Engineer: The target is programmed cell death protein 5-like from Hydra vulgaris, possibly one domain of it: MADDPELEAIRAQRLAQMQSQVPNGDQQQQEAMKRELEMKNAMLTQLLDQGARARLNSIALVKPEKAKMVENMIIQMARTGQISGKLNEQSLVNILERINQQMTKESKVVINRRRYSIDSDND

The starting design is a 92-residue minibinder: SRDAEIMRRYFRRLLERVSGDDLDSVIKAVELFKEAVRQVDDDDDEVVEYAGKFAAFILAAASRAGVDVEKVREYLRRGDLEGLYRYLESLQ

Here is the predicted structure of the unmutated complex.
Amino acid sequence: MADDPELEAIRAQRLAQMQSQVPNGDQQQQEAMKRELEMKNAMLTQLLDQGARARLNSIALVKPEKAKMVENMIIQMARTGQISGKLNEQSLVNILERINQQMTKESKVVINRRRYSIDSDND
Amino acid sequence: SRDAEIMRRYFRRLLERVSGDDLDSVIKAVELFKEAVRQVDDDDDEVVEYAGKFAAFILAAASRAGVDVEKVREYLRRGDLEGLYRYLESLQ
Repeated sequence: MADDPELEAIRAQRLAQMQSQVPNGDQQQQEAMKRELEMKNAMLTQLLDQGARARLNSIALVKPEKAKMVENMIIQMARTGQISGKLNEQSLVNILERINQQMTKESKVVINRRRYSIDSDND
Repeated sequence: SRDAEIMRRYFRRLLERVSGDDLDSVIKAVELFKEAVRQVDDDDDEVVEYAGKFAAFILAAASRAGVDVEKVREYLRRGDLEGLYRYLESLQ
């Protein structure tokens, strides 16, 4: 069997891919960001089952910034070994509840009671 | 919840007003979805459920209209409804 041409095609494809990344400052930055985004999407696809992925996509439609926070948290949990296997929809809901409590707490931590005496006293 | 009632009302409007197989129908669907999302503050279970129903309707409408469904899906995945609206308008 003469399998050398197939190996050479793969090797040539890799070399062409590396050479096509010749540095241009803005182009190199855009391609690096694109690769990072693709890696994040691939990780999320492996970390979430189909139901969980569908729910996250629906959240992005309503609250895209919250969806980004959830995605980053899931990736961080995976990188620190806090996730084994695929997350199901219920696990995603639990993560969302943690984030909702954080966001509500930040929203309501602003002192909105009549204890603004510092504002009155200083100017 | 009030936000869920808003989403439900707009989805009802979607079903009542958008029934064509053309690009204009897809644009109308996206416009209604954009307006509904603009008025809600929470992402409770029912709001999220209706958001998914809106997206499914838009994907089906895009398919019937011969619009590039994968491009529409990419905008929806990112939650970029304004970008999706502008993309669809550019096709007219």

How does it sit?

Analyst: Mostly against one target helix. The binder's Phe33, Ala51 and Leu76 meet the target's Leu61, its Val37 and Val47 meet Val62, and its Val48 meets Ser58. Binder Asp45 and Asp43 form salt bridges with target Arg55 and Lys66, while binder Asp41 makes a backbone hydrogen bond to Lys63. Every structure and binding effect here is a computed prediction, not a measurement.

Engineer: Does leucine in place of the binder's Ala51, in helix 3, enhance binding?

Analyst: No, it is predicted to reduce it. Alanine rests against target Leu61, whereas the variant has no reliable placement. There may be little room here.

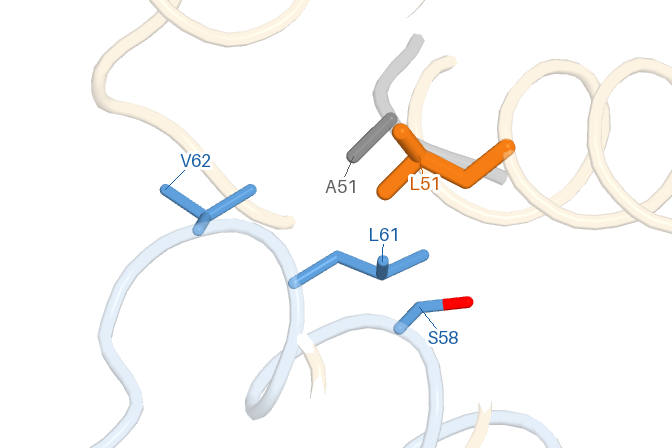
Leucine in place of Ala51 near Ser58, Leu61 and Val62, with the old side chain gray, the new one orange and target residues blue. Only one of the repeated predictions is pictured each time, with dashes for its possible hydrogen bonds; the text goes by what most predictions agree on, which may be fewer bonds.

Engineer: Is binding worse or better with aspartate in place of Ala51, valine in place of Ala55 and tyrosine in place of Arg77?

Analyst: Much worse, most likely, with no dependable pose. Binder Ala55 and Arg77 only graze the target in the parent. A charge beside its greasy Leu61 could be costly, but no change is isolated.

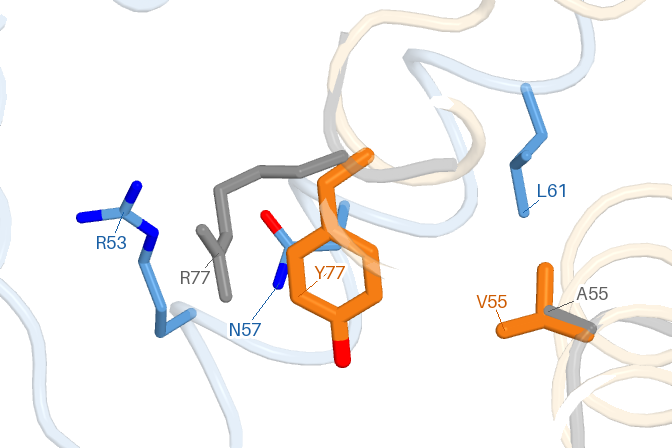
Tyrosine at 77 and valine at 55, laid onto the parent's pose, near target Arg53, Asn57 and Leu61.

Engineer: Do tryptophan in place of Val40, leucine in place of Ala51 and leucine in place of Gly52 reduce binding?

Analyst: Yes, sharply, by prediction, and the pose is uncertain. In the parent, loop residue Val40 brushes target Val62 and Lys63, and Gly52 brushes Ser58. Three larger side chains may crowd that surface.

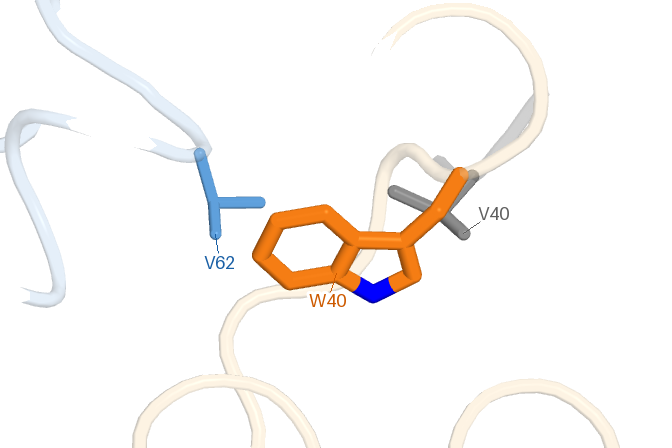
Tryptophan at 40, laid onto the parent's pose, near target Val62.

Engineer: Do alanines in place of Val37 and Val40, with leucine in place of Ala51, undermine what the parent does well?

Analyst: Yes, badly, in the prediction. No clear pose emerges. Trimming the valines fails to rescue Leu51 and may strip cover from target Val62.

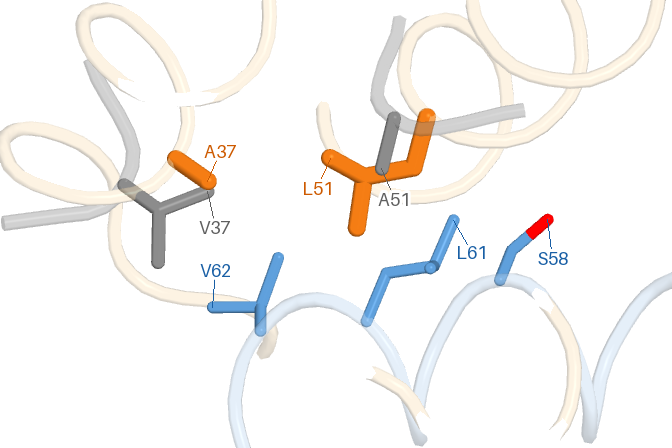
Leucine at 51 and alanine at 37 near target Ser58, Leu61 and Val62.

Engineer: Would glycine in place of Val47 and threonine in place of Ala51 hurt the binder's grip?

Analyst: Yes, the predicted grip weakens greatly, leaving no trustworthy pose. Glycine removes a side chain that meets target Val62, and threonine puts a polar branch by Leu61. Either could also unsettle helix 3.

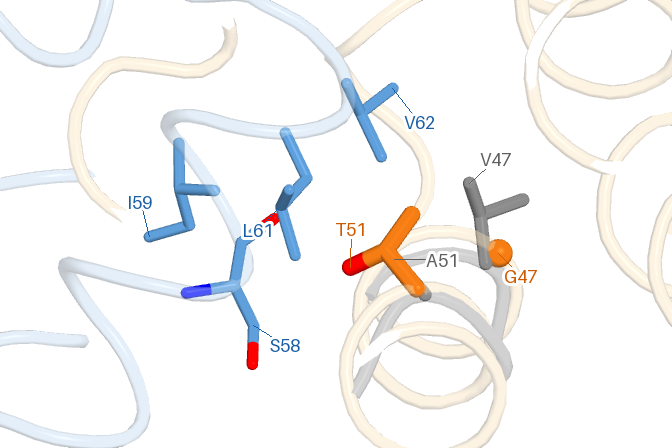
Threonine at 51 and glycine at 47, laid onto the parent's pose, near target Ser58, Ile59, Leu61 and Val62.

Engineer: True or false: glutamine in place of Val48 and lysine in place of Arg78 would boost affinity.

Analyst: False; predicted affinity goes down, and the placement is unresolved. Binder Arg78, in helix 4, only skims target Ala60 and Pro64. Losing valine's nonpolar contact with Ser58 may matter more, though that is an inference.

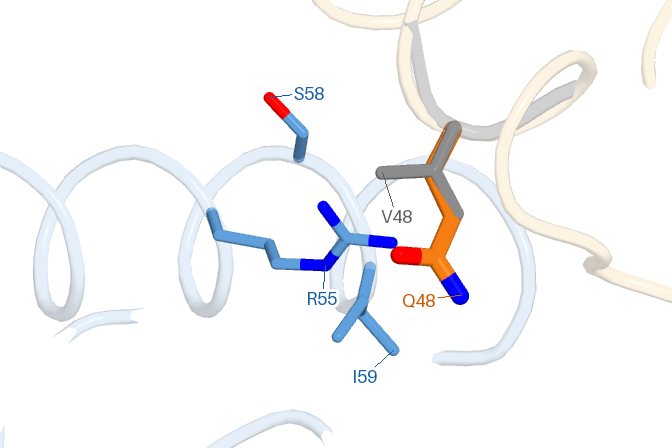
Glutamine at 48, laid onto the parent's pose, near target Arg55, Ser58 and Ile59.

Engineer: Do proline in place of Gly20, glutamate in place of Asp43 and leucine in place of Val48 enhance binding?

Analyst: Yes, the predicted gain is large, and this becomes the parent. Leucine reaches beyond target Ser58 to Arg55 and Ile59. Glutamate keeps the Lys66 salt bridge, and loop position 20 has no steady contact either way. The wider packing is a plausible cause, but the three changes share the credit.

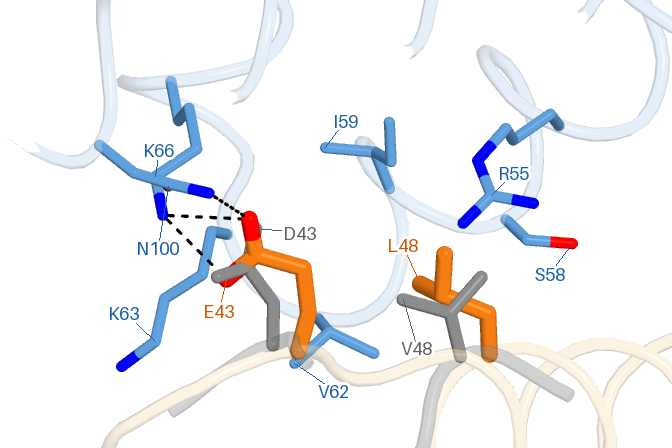
Glutamate at 43 and leucine at 48 near target Arg55, Ser58, Ile59, Val62, Lys63, Lys66 and Asn100.

Engineer: Is binding worse or better with phenylalanine in place of Leu48?

Analyst: Much worse, most likely. The ring keeps leucine's partners and adds target Val62 and a backbone hydrogen bond to Ser58, while binder Asp41 gains a salt bridge with Lys63. Those contacts don't explain the drop; perhaps the rigid ring fits awkwardly.

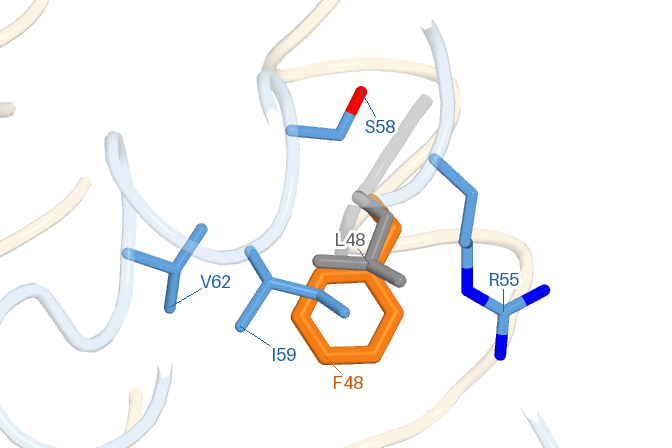
Phenylalanine at 48 near target Arg55, Ser58, Ile59 and Val62.

Engineer: Do alanine in place of Leu23, aspartate in place of Glu43 and glutamate in place of Asp45 reduce binding?

Analyst: Yes, a reduction is predicted. Both salt bridges survive, and binder Asp41 gains a backbone hydrogen bond to Lys63. But the shorter Asp43 stops nestling against Lys66, and the longer Glu45 nears the target's like-charged Glu89. Acid length may matter, though position 23, off the interface, could contribute too.

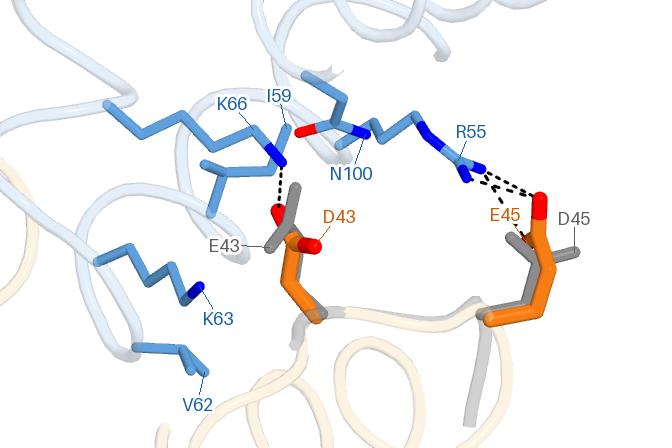
Aspartate at 43 and glutamate at 45 near target Arg55, Ile59, Val62, Lys63, Lys66 and Asn100.

Engineer: Do alanine in place of Asp45, leucine in place of Glu74 and glycine in place of Arg77 undermine the parent?

Analyst: Yes, they are expected to. The salt bridge to target Arg55 disappears, as do Glu74's light touch on Leu37 and Asn41 and Arg77's packing against Asn41. Removing the positive charge near target Arg53 apparently doesn't compensate.

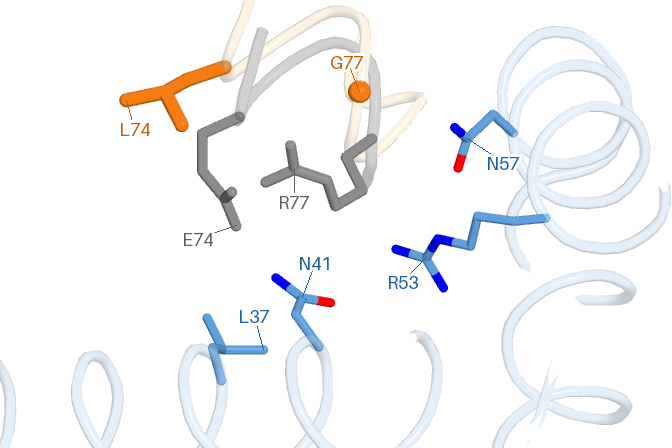
Glycine at 77 and leucine at 74 near target Leu37, Asn41, Arg53 and Asn57.

Engineer: Would isoleucine in place of Phe33, in helix 2, hurt the grip?

Analyst: No, it should improve the modelled grip, and it is carried forward. Both residues meet target Leu61, but now binder Ala51 also reaches Ser58, and Leu48 gains a backbone hydrogen bond to it. The smaller side chain may let the helices settle closer.

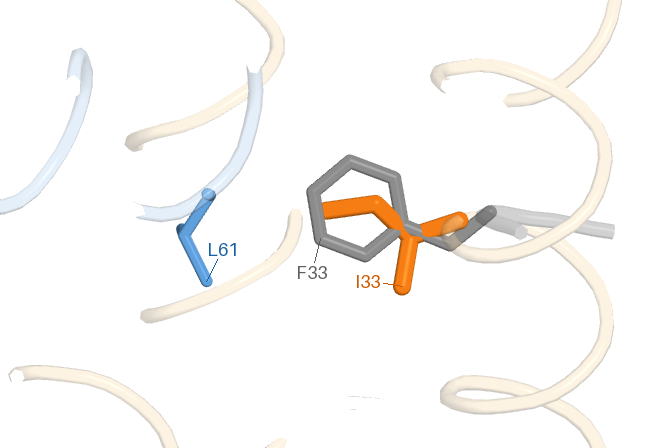
Isoleucine at 33 beside target Leu61.

Engineer: True or false: glutamate in place of Asp21 and glutamine in place of Arg78 would boost affinity.

Analyst: True, predicted affinity rises, and both join the parent. Loop position 21 stays without a steady contact. Glutamine lightly touches target Ala60 and Pro64, as arginine does, plus Leu37, Asn41 and Lys68. A neutral side chain may suit this lysine-bearing surface, but its effect isn't isolated.

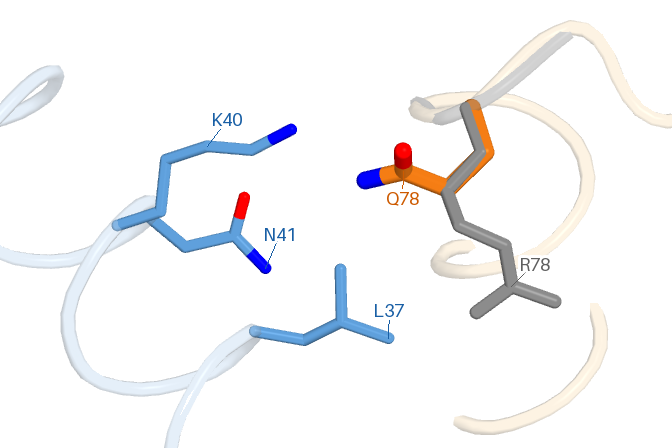
Glutamine at 78 near target Leu37, Lys40 and Asn41.

Engineer: Does tryptophan in place of Val37 enhance binding?

Analyst: No, predicted binding falls steeply. Valine sits against target Val62, while the variant finds no convincing pose. The indole is probably too bulky.

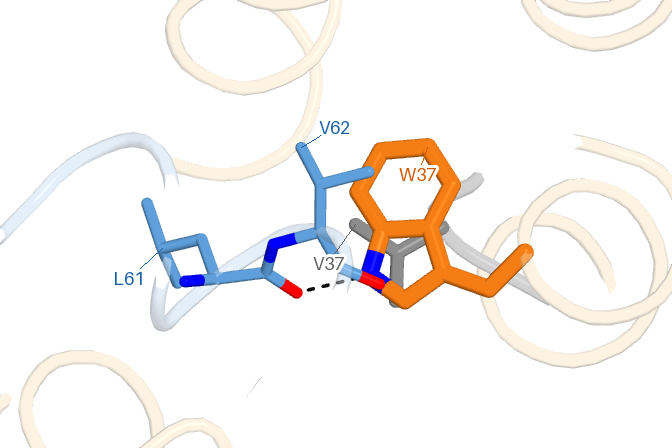
Tryptophan at 37 near target Leu61 and Val62.

Engineer: Is binding worse or better with isoleucine in place of Val47?

Analyst: Most likely neither, so valine stays. Both meet target Val62, and the extra carbon finds no new partner.

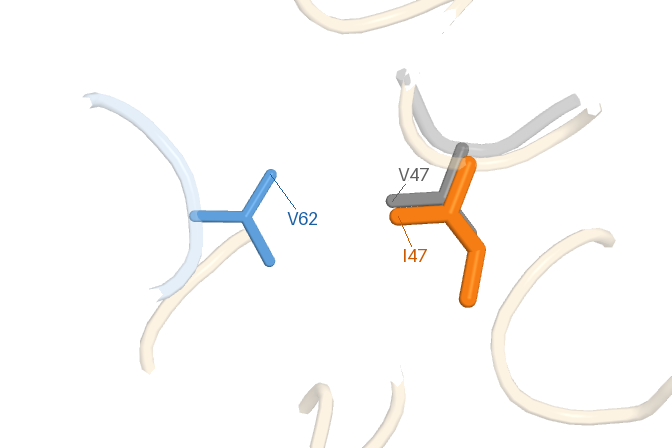
Isoleucine at 47 beside target Val62.

Engineer: Do tyrosine in place of Val37, serine in place of Arg77 and leucine in place of Gly79 reduce binding?

Analyst: Yes, heavily, in the prediction, and the binder docks differently. Tyr37 loses target Val62, which Leu79 now meets from its loop. Position 77 leaves Asn41 and Arg53 for Pro64 and a backbone hydrogen bond with Leu61. A ring at 37 is again suspect, though not isolated here.

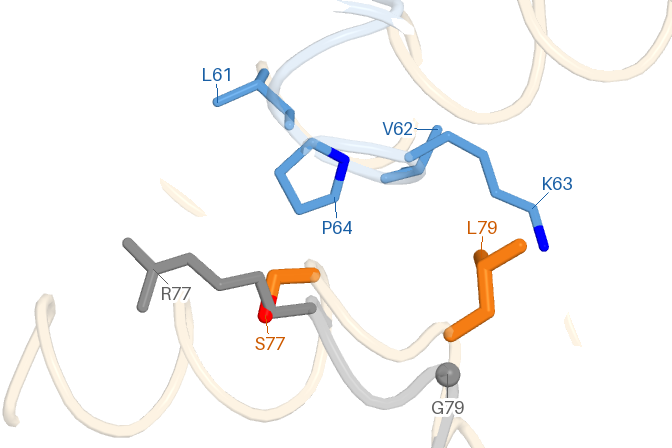
Serine at 77 and leucine at 79 near target Leu61, Val62, Lys63 and Pro64, with the old binder laid onto the new pose.

Engineer: Does asparagine in place of Gln78 undermine the parent?

Analyst: Yes, predicted binding slips. The shorter amide no longer reaches target Lys68, and binder Glu74 loses a hydrogen bond to Asn41, although binder Leu81 gains contact with Leu61. Glutamine's length may help position this edge.

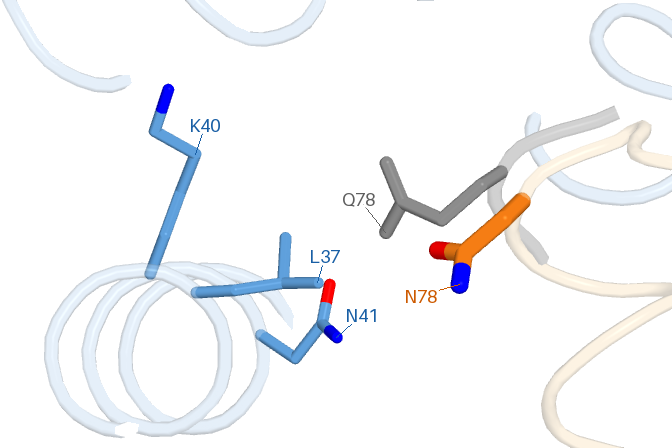
Asparagine at 78 near target Leu37, Lys40 and Asn41.

Engineer: Would serine in place of Asp45, together with asparagine in place of Gln78, hurt the grip?

Analyst: Yes, it is expected to weaken. Serine trades the salt bridge with target Arg55 for a hydrogen bond, and Glu74 again loses its bond to Asn41. Asparagine alone already sets the design back, so serine's share is unclear.

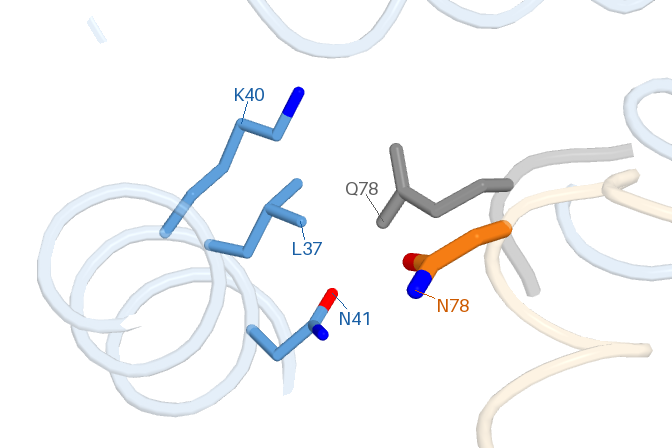
Asparagine at 78 in this paired variant, near target Leu37, Lys40 and Asn41.

Engineer: True or false: isoleucines in place of Leu76, Gln78 and Leu81 would boost affinity.

Analyst: False; predicted affinity drops a long way. Binder Ile76 and, from helix 5, Ile81 meet target Leu61, but Ile33 and Ala51 lose it. Ile78 brushes only Ala60 and Pro64, and the Glu74 hydrogen bond goes. Branching near the backbone may distort the fit around Leu61.

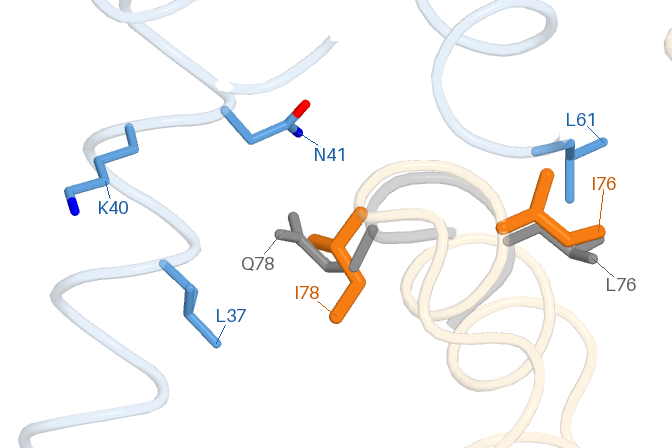
Isoleucines at 76 and 78 near target Leu37, Lys40, Asn41 and Leu61.

Engineer: Which design comes out best?

Analyst: The parent carrying Pro20, Glu21, Ile33, Glu43, Leu48 and Gln78, predicted to bind far better than the start, with a confidently modelled interface: SRDAEIMRRYFRRLLERVSPEDLDSVIKAVELIKEAVRQVDDEDDEVLEYAGKFAAFILAAASRAGVDVEKVREYLRQGDLEGLYRYLESLQ

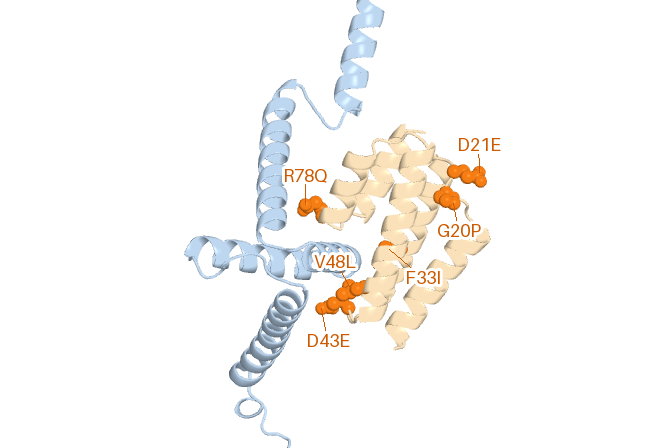
The whole final complex, with the target pale blue, the binder pale orange and side chains that differ from the start as orange spheres.

Engineer: What does this target want from a binder?

Analyst: The predictions favor modest aliphatic side chains along its central helix: binder Ile33, Ala51 and Leu76 around target Leu61, valine at 37 and valine or isoleucine at 47 against Val62, and Leu48 across Arg55, Ser58 and Ile59. At the rim they favor acids, with Glu43 facing Lys66 and Asp45 facing Arg55, and glutamine at 78, which accompanies the bond from Glu74 to target Asn41. They disfavor aromatic rings at 33, 37 and 48, shortening Gln78, and replacing Ala51, since every variant that does so fares worse.